Q: The target is thioredoxin from Mycoplasmopsis: MLHEINATEYLETVVPKKDDHVLVFHATWCGPCKMFKHTLDELSEKDNVNVYRIDIDKNIELAKEYKVNSIPHWFIIKNGEIVKQGLGYEPYPVFSQKVKEYLK

The starting design is a 65-residue minibinder: QYYPKVKFEDEDGNVIFAFYYNPEDDELLGIKAYFAGYSEEELEELFEEVREEAYEYLREEAAEQ

Co-folded model of the target and the binder:
């Protein structure tokens, strides 16, 4: 499922569980982020992957903590650990294959 | 803490940078929108060019708070 989440909720409810997920930093002013949301919607629906999006305008300190300098910035997290990360829009066929590879 | 913020647009009206200022640490944070098709070198050059203007503006804004 795709979740729009703030820093407090993410740190207190998602991180401690250590469930596999995709974390994405974005902003509403960011054109490539809007394009990437389509990929994330499809990933969450078709592959049943938990996706968390954090709006940097409301959560800039968390973006700093994760060393985010460009958006969209995505993280693939397995068992509480970042196993892959990257920048920018990726279409669903490419991104879904990547997520499947790293969340195996 | 809240951060005063400013956004920077390209010629087509797309927001390409946002700058956030933390007055407690005198720290400026710049965030880029990662567009396919832009020269990364041109974008980085422009980012550094406008960074000082963003800093001056946001520092003055924070001082008025």
């Amino acid at each position: 499922m795709l979740h729009e989440i703030n820093a407090t909720e993410y740190l207190e409810t998602v991180v401690p569980k250590k469930d596999d997920h995709v974390l994405v930093f974005h902003a509403t002013w960011c054109g490539p982020c809007k394009m990437f949301k389509h990929t994330l919607d499809e990933l969450s629906e078709k592959d049943n992957v938990n996706v968390y999006r954090i709006d940097i305008d409301k959560n800039i300190e968390l973006a700093k903590e994760y060393k985010v300098n460009s958006i969209p910035h995505w993280f693939i997290i397995k068992n509480g650990e970042i196993v892959k990360q990257g920048l920018g829009y990726e279409p669903y066929p490419v991104f879904s294959q990547k997520v499947k590879e790293y969340l195996k | 803490q809240y951060y005063p913020k400013v956004k920077f647009e390209d010629e087509d009206g797309n927001v390409i940078f946002a700058f956030y200022y933390n007055p407690e640490d005198d720290e400026l944070l710049g965030i880029k929108a990662y567009f396919a098709g832009y020269s990364e070198e041109e974008l980085e050059e422009l980012f550094e060019e406008v960074r000082e203007e963003a800093y001056e503006y946001l520092r003055e804004e924070a001082a008025e708070q």

How does it sit?

A: All structures and binding effects here are model predictions, not experimental findings. The binder's third strand and the following loop run along the target, with backbone hydrogen bonds from binder K32 and Y34 to target I71, and from K32 to target N69. Binder K7, V15, A18 and I31 gather around target W29, while binder Y3, Y20 and L29 lie against target I60. Salt bridges join binder K5 to target D57 and binder E27 to target K64.

Q: The first trial puts L29E/A33F into the binder's third strand. What happens?

A: It is far inferior to the start by the score. Binder L29 lay against target I60, and A33 grazed target W29, C30, P32 and I71. The variant has no reliable placement, so its contacts are unknown. A charge beside I60 or a crowding ring could be responsible. The start remains the current lead.

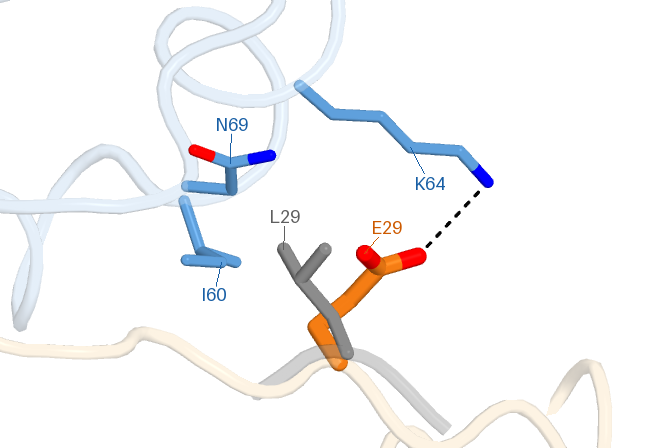
L29E is shown near target I60, K64 and N69, with the old side chain gray, the new one orange and target residues blue. Only one of the repeated predictions is pictured each time, with dashes for its possible hydrogen bonds; some don't hold up in repeat predictions, and the text doesn't count them.

Q: What about Q1L/K7P, at the binder's tip and in its first strand?

A: Predicted binding is weaker, and the pair is dropped. Binder position 1 only brushes target E61 either way. K7 rested on target W29, whereas P7 makes no lasting contact. Proline also tends to disrupt strands, making it the likelier cause.

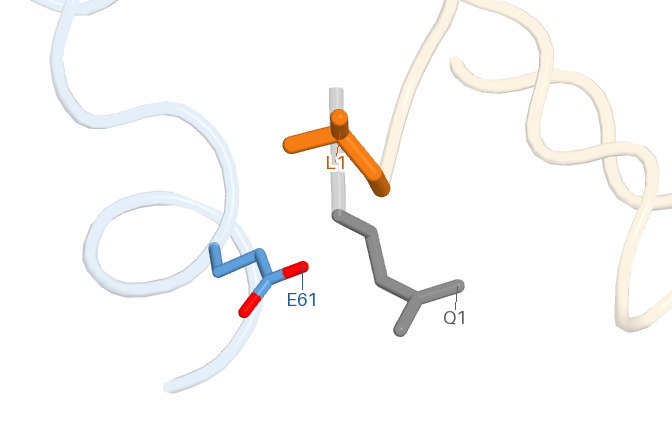
Q1L is shown with target E61.

Q: And L29F/A33V, back in the third strand?

A: These swaps are expected to help, and the variant becomes the current lead. Binder F29 keeps leucine's contact with target I60 and also reaches target K64. V33 settles against target W29, C30 and P32, which alanine only skimmed. Both plausibly fill nonpolar space better, though their shares cannot be separated.

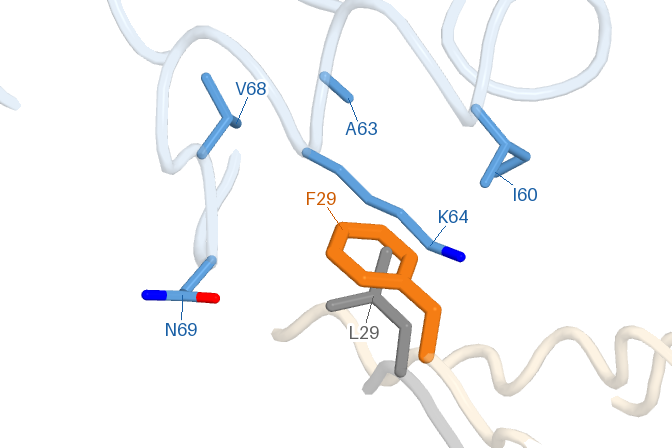
L29F is shown with target I60, A63, K64, V68 and N69.

Q: How does K7E/V15F fare, in the binder's first strand and the loop after it?

A: It is inferior by the score and is set aside. Both positions touch target W29 before and after, while binder Y20 loses contact with target I56. The contacts do not clearly explain the decline.

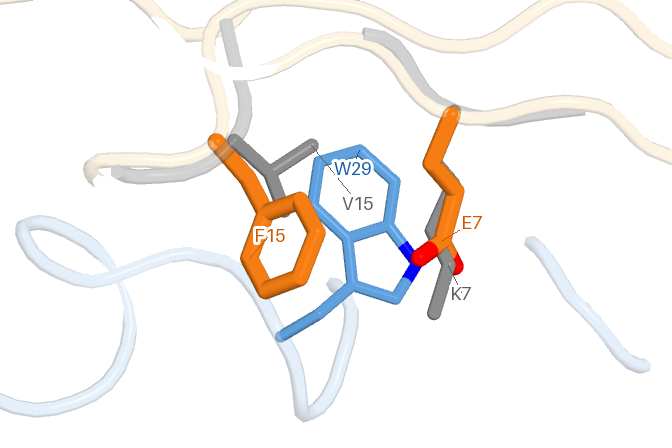
K7E and V15F are shown with target W29.

Q: Next is Y20W/Y34L, in the binder's second strand and the loop after the third.

A: Predicted binding is stronger, so this is now the current lead. Binder W20 keeps tyrosine's contacts with target I56, D57 and I60, including the hydrogen bond to D57, and adds target W29. Its larger ring system seems to bridge two nonpolar patches. Binder L34 retains the backbone bond to target I71 and the contact with L87, trading G88 for S70.

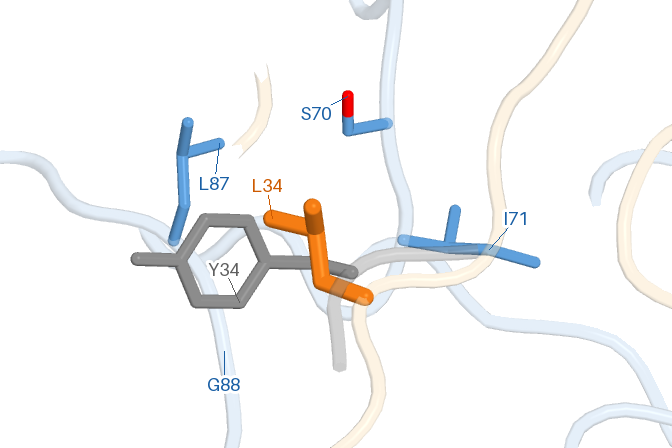
Y34L is shown with target S70, I71, L87 and G88.

Q: What comes of K32W/E40L, in the binder's third strand and first helix?

A: The pair is expected to hurt and is not kept. Binder W32 preserves the backbone bonds to target N69 and I71 and gains contact with target S70. However, binder E40 hydrogen-bonded to S70, which leucine's side chain cannot do. That loss may outweigh the added packing.

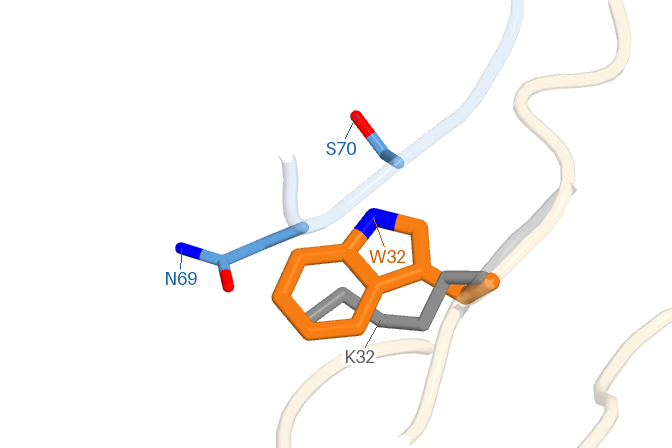
K32W is shown with target N69 and S70.

Q: What if the binder's second and third strands take A18K/F29L?

A: Predicted binding weakens, and the current lead stands. Binder K18 touches target W29, as alanine did, and forms a salt bridge with target D57. Binder K5 loses its own bridge there, so one lysine apparently displaces the other. Meanwhile binder L29 reaches only target I60, where phenylalanine also covered A63 and K64.

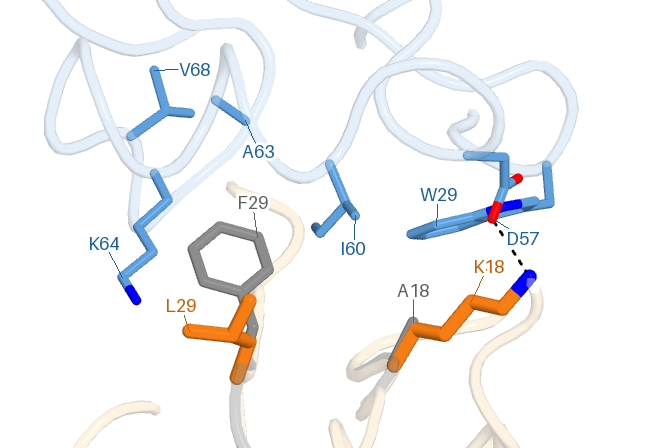
F29L and A18K are shown with target W29, D57, I60, A63, K64 and V68.

Q: And K32I/F35E, in the binder's third strand and the next loop?

A: This variant is superior by the score and takes over as the current lead. Binder I32 keeps the backbone bonds to target N69 and I71 and adds packing on S70, this time with binder E40 still present. Isoleucine's preference for strands may steady the pairing. Binder E35 rests on target P32, as phenylalanine did, so a ring seems unnecessary there.

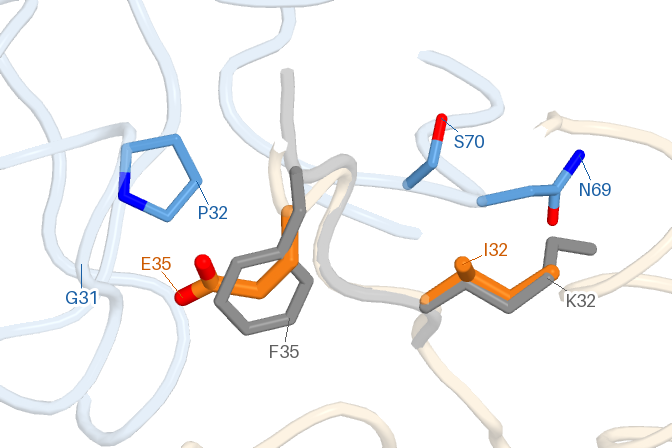
K32I and F35E are shown with target G31, P32, N69 and S70.

Q: What does K5S/L34H do, in the binder's first strand and that same loop?

A: Predicted binding is much weaker, and both swaps are discarded. Serine, short and uncharged, loses binder K5's salt bridge to target D57. Binder H34 keeps the backbone bond to target I71 and still touches L87 and G88, but gives up leucine's packing on S70 and I71. Neighbouring binder I32 and V33 shed packing too. Either swap could drive the drop.

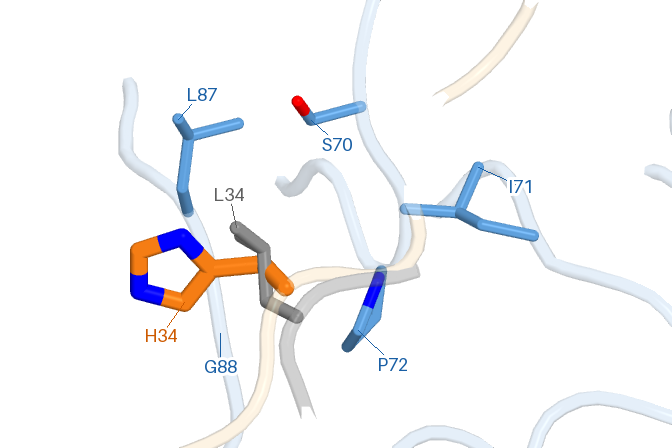
L34H is shown with target S70, I71, P72, L87 and G88.

Q: How about W20R/F29M, in the binder's second and third strands?

A: They are expected to hurt, leaving the current lead unchanged. Binder R20 makes a salt bridge with target D57 and still touches I60, but loses tryptophan's contacts with target W29 and I56. Binder M29 keeps target I60 and K64 but misses A63. The new charge pair apparently cannot repay the lost nonpolar coverage.

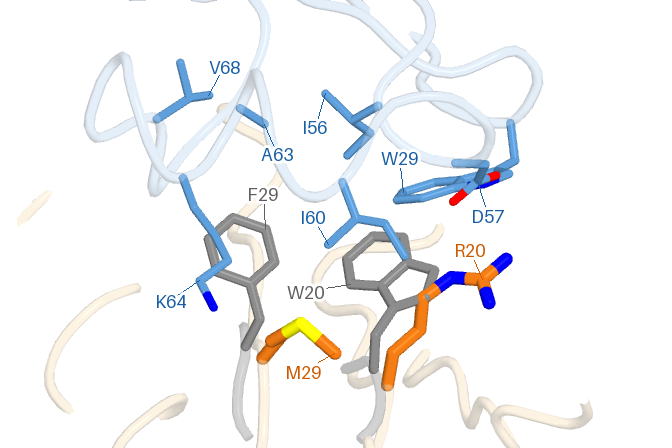
W20R and F29M are shown with target W29, I56, D57, I60, A63, K64 and V68.

Q: Now K7L/A36P, in the binder's first strand and the loop after the third?

A: Stronger binding is predicted, and this becomes the current lead. Binder L7 lies on target W29 as lysine did, but offers a fully nonpolar side chain. Binder P36 meets target P32, whereas alanine had no stable contact, and may also stiffen the loop. Neither swap can be credited alone.

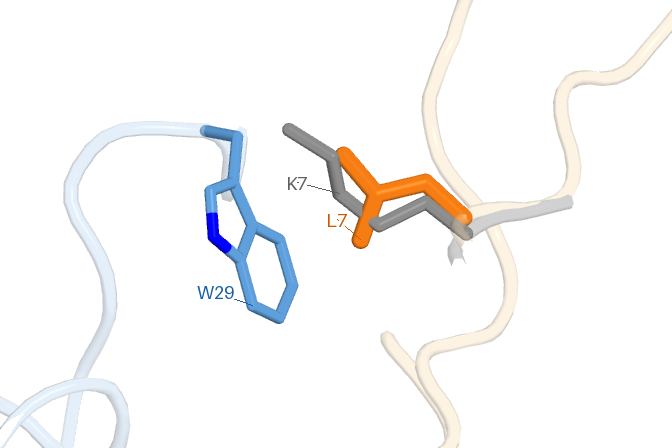
K7L is shown with target W29.

Q: What about E48D/E52D, in the binder's first helix?

A: By the score it is about level, so the current lead stays. Neither position has a lasting contact with the target before or after, and both swaps preserve the negative charge.

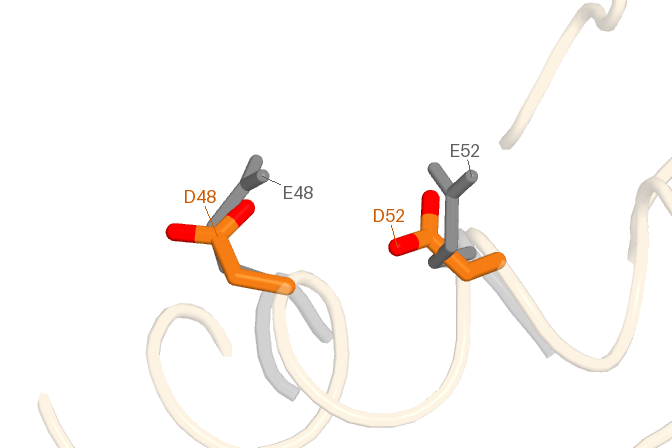
E48D and E52D are shown, with no target residue near enough to draw.

Q: And K5R/F8Y, in the binder's first strand?

A: Predicted binding is essentially unchanged, and the pair is not adopted. Binder R5 reproduces lysine's packing and salt bridge with target D57, suggesting either positive side chain serves. Binder position 8 stays out of the interface with either ring.

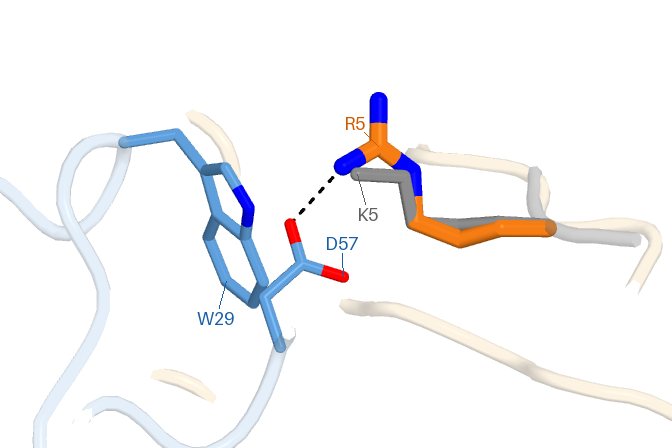
K5R is shown with target W29 and D57.

Q: What follows from I32K/E35G, in the binder's third strand and the next loop?

A: The result is inferior by the score and is left behind. Binder K32 keeps the backbone bonds but loses isoleucine's packing on target S70. Binder G35, lacking a side chain, hardly reaches target P32, where glutamate rested. Binder V33 also slips off target C30 and I71, suggesting the segment loosens.

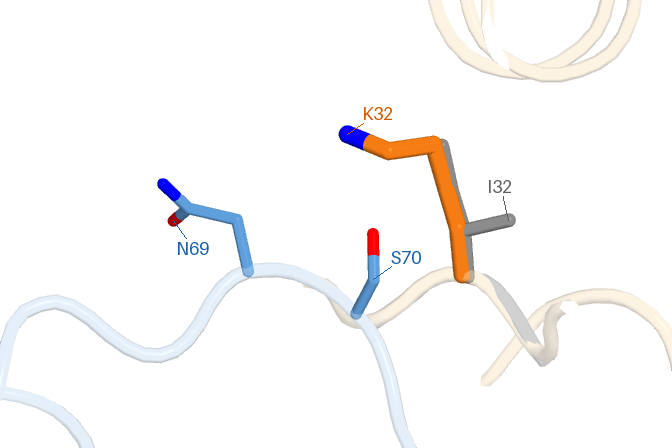
I32K is shown with target N69 and S70.

Q: How does Y3F/V33P do, in the binder's opening loop and third strand?

A: It is expected to hurt badly and is not carried forward. Binder F3 lacks the hydroxyl for tyrosine's hydrogen bond to target E61, and it leaves target I60 too. Binder P33 keeps target W29 and C30 but loses valine's contacts with P32 and I71. Proline may distort the strand, since binder L34 also loses packing on target I71 and G88.

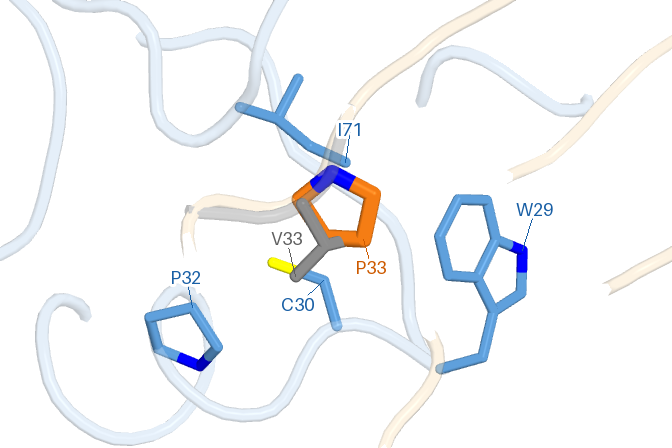
V33P is shown with target W29, C30, P32 and I71.

Q: And A18F/V33T, in the binder's second and third strands?

A: Predicted binding is far weaker, so the current lead holds. Threonine resembles valine in shape but is polar, and binder T33 keeps target C30 and P32 while losing W29 and I71. Binder F18 touches target W29 as alanine did, yet binder L7 loses that contact, perhaps through crowding.

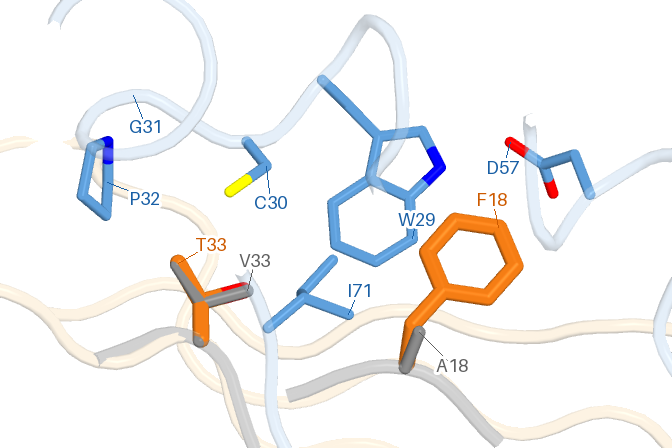
V33T and A18F are shown with target W29, C30, G31, P32, D57 and I71.

Q: Which design is best overall?

A: The one carrying K7L/Y20W/L29F/K32I/A33V/Y34L/F35E/A36P. It is far superior to the start by the score, and its interface is predicted with confidence.

Its sequence is: QYYPKVLFEDEDGNVIFAFWYNPEDDELFGIIVLEPGYSEEELEELFEEVREEAYEYLREEAAEQ

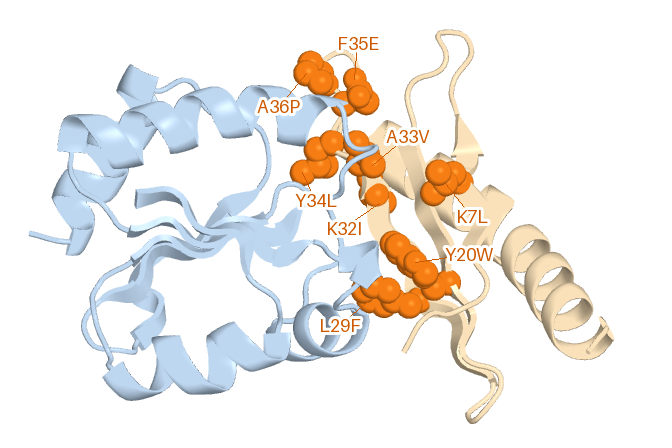
The whole final complex is shown with the target pale blue, the binder pale orange and side chains that differ from the start as orange spheres.

Q: What does this target want from a binder?

A: The predictions favor a strand whose backbone pairs with target N69 and I71, flanked by nonpolar side chains. Binder I31, I32 and L34 cover the target's V68 to I71 stretch, while V33 fits against target W29, C30 and P32, with binder P36 also on P32. Binder L7, V15 and a small A18 surround target W29. Aromatic binder W20 spans target W29, I56 and I60, and F29 covers I60 and K64.

Around this core, the favored designs keep lysine or arginine at binder position 5 for target D57, Y3 for target E61, E27 for target K64, and E40, which can hydrogen-bond to target S70.

Because the swaps come in pairs, individual blame is inferred. With that caveat, the predictions argue against proline at binder positions 7 and 33, polar or bulky residues at 33, large ones at 18, glycine at 35, histidine at 34, and giving up the rings at 20 and 29.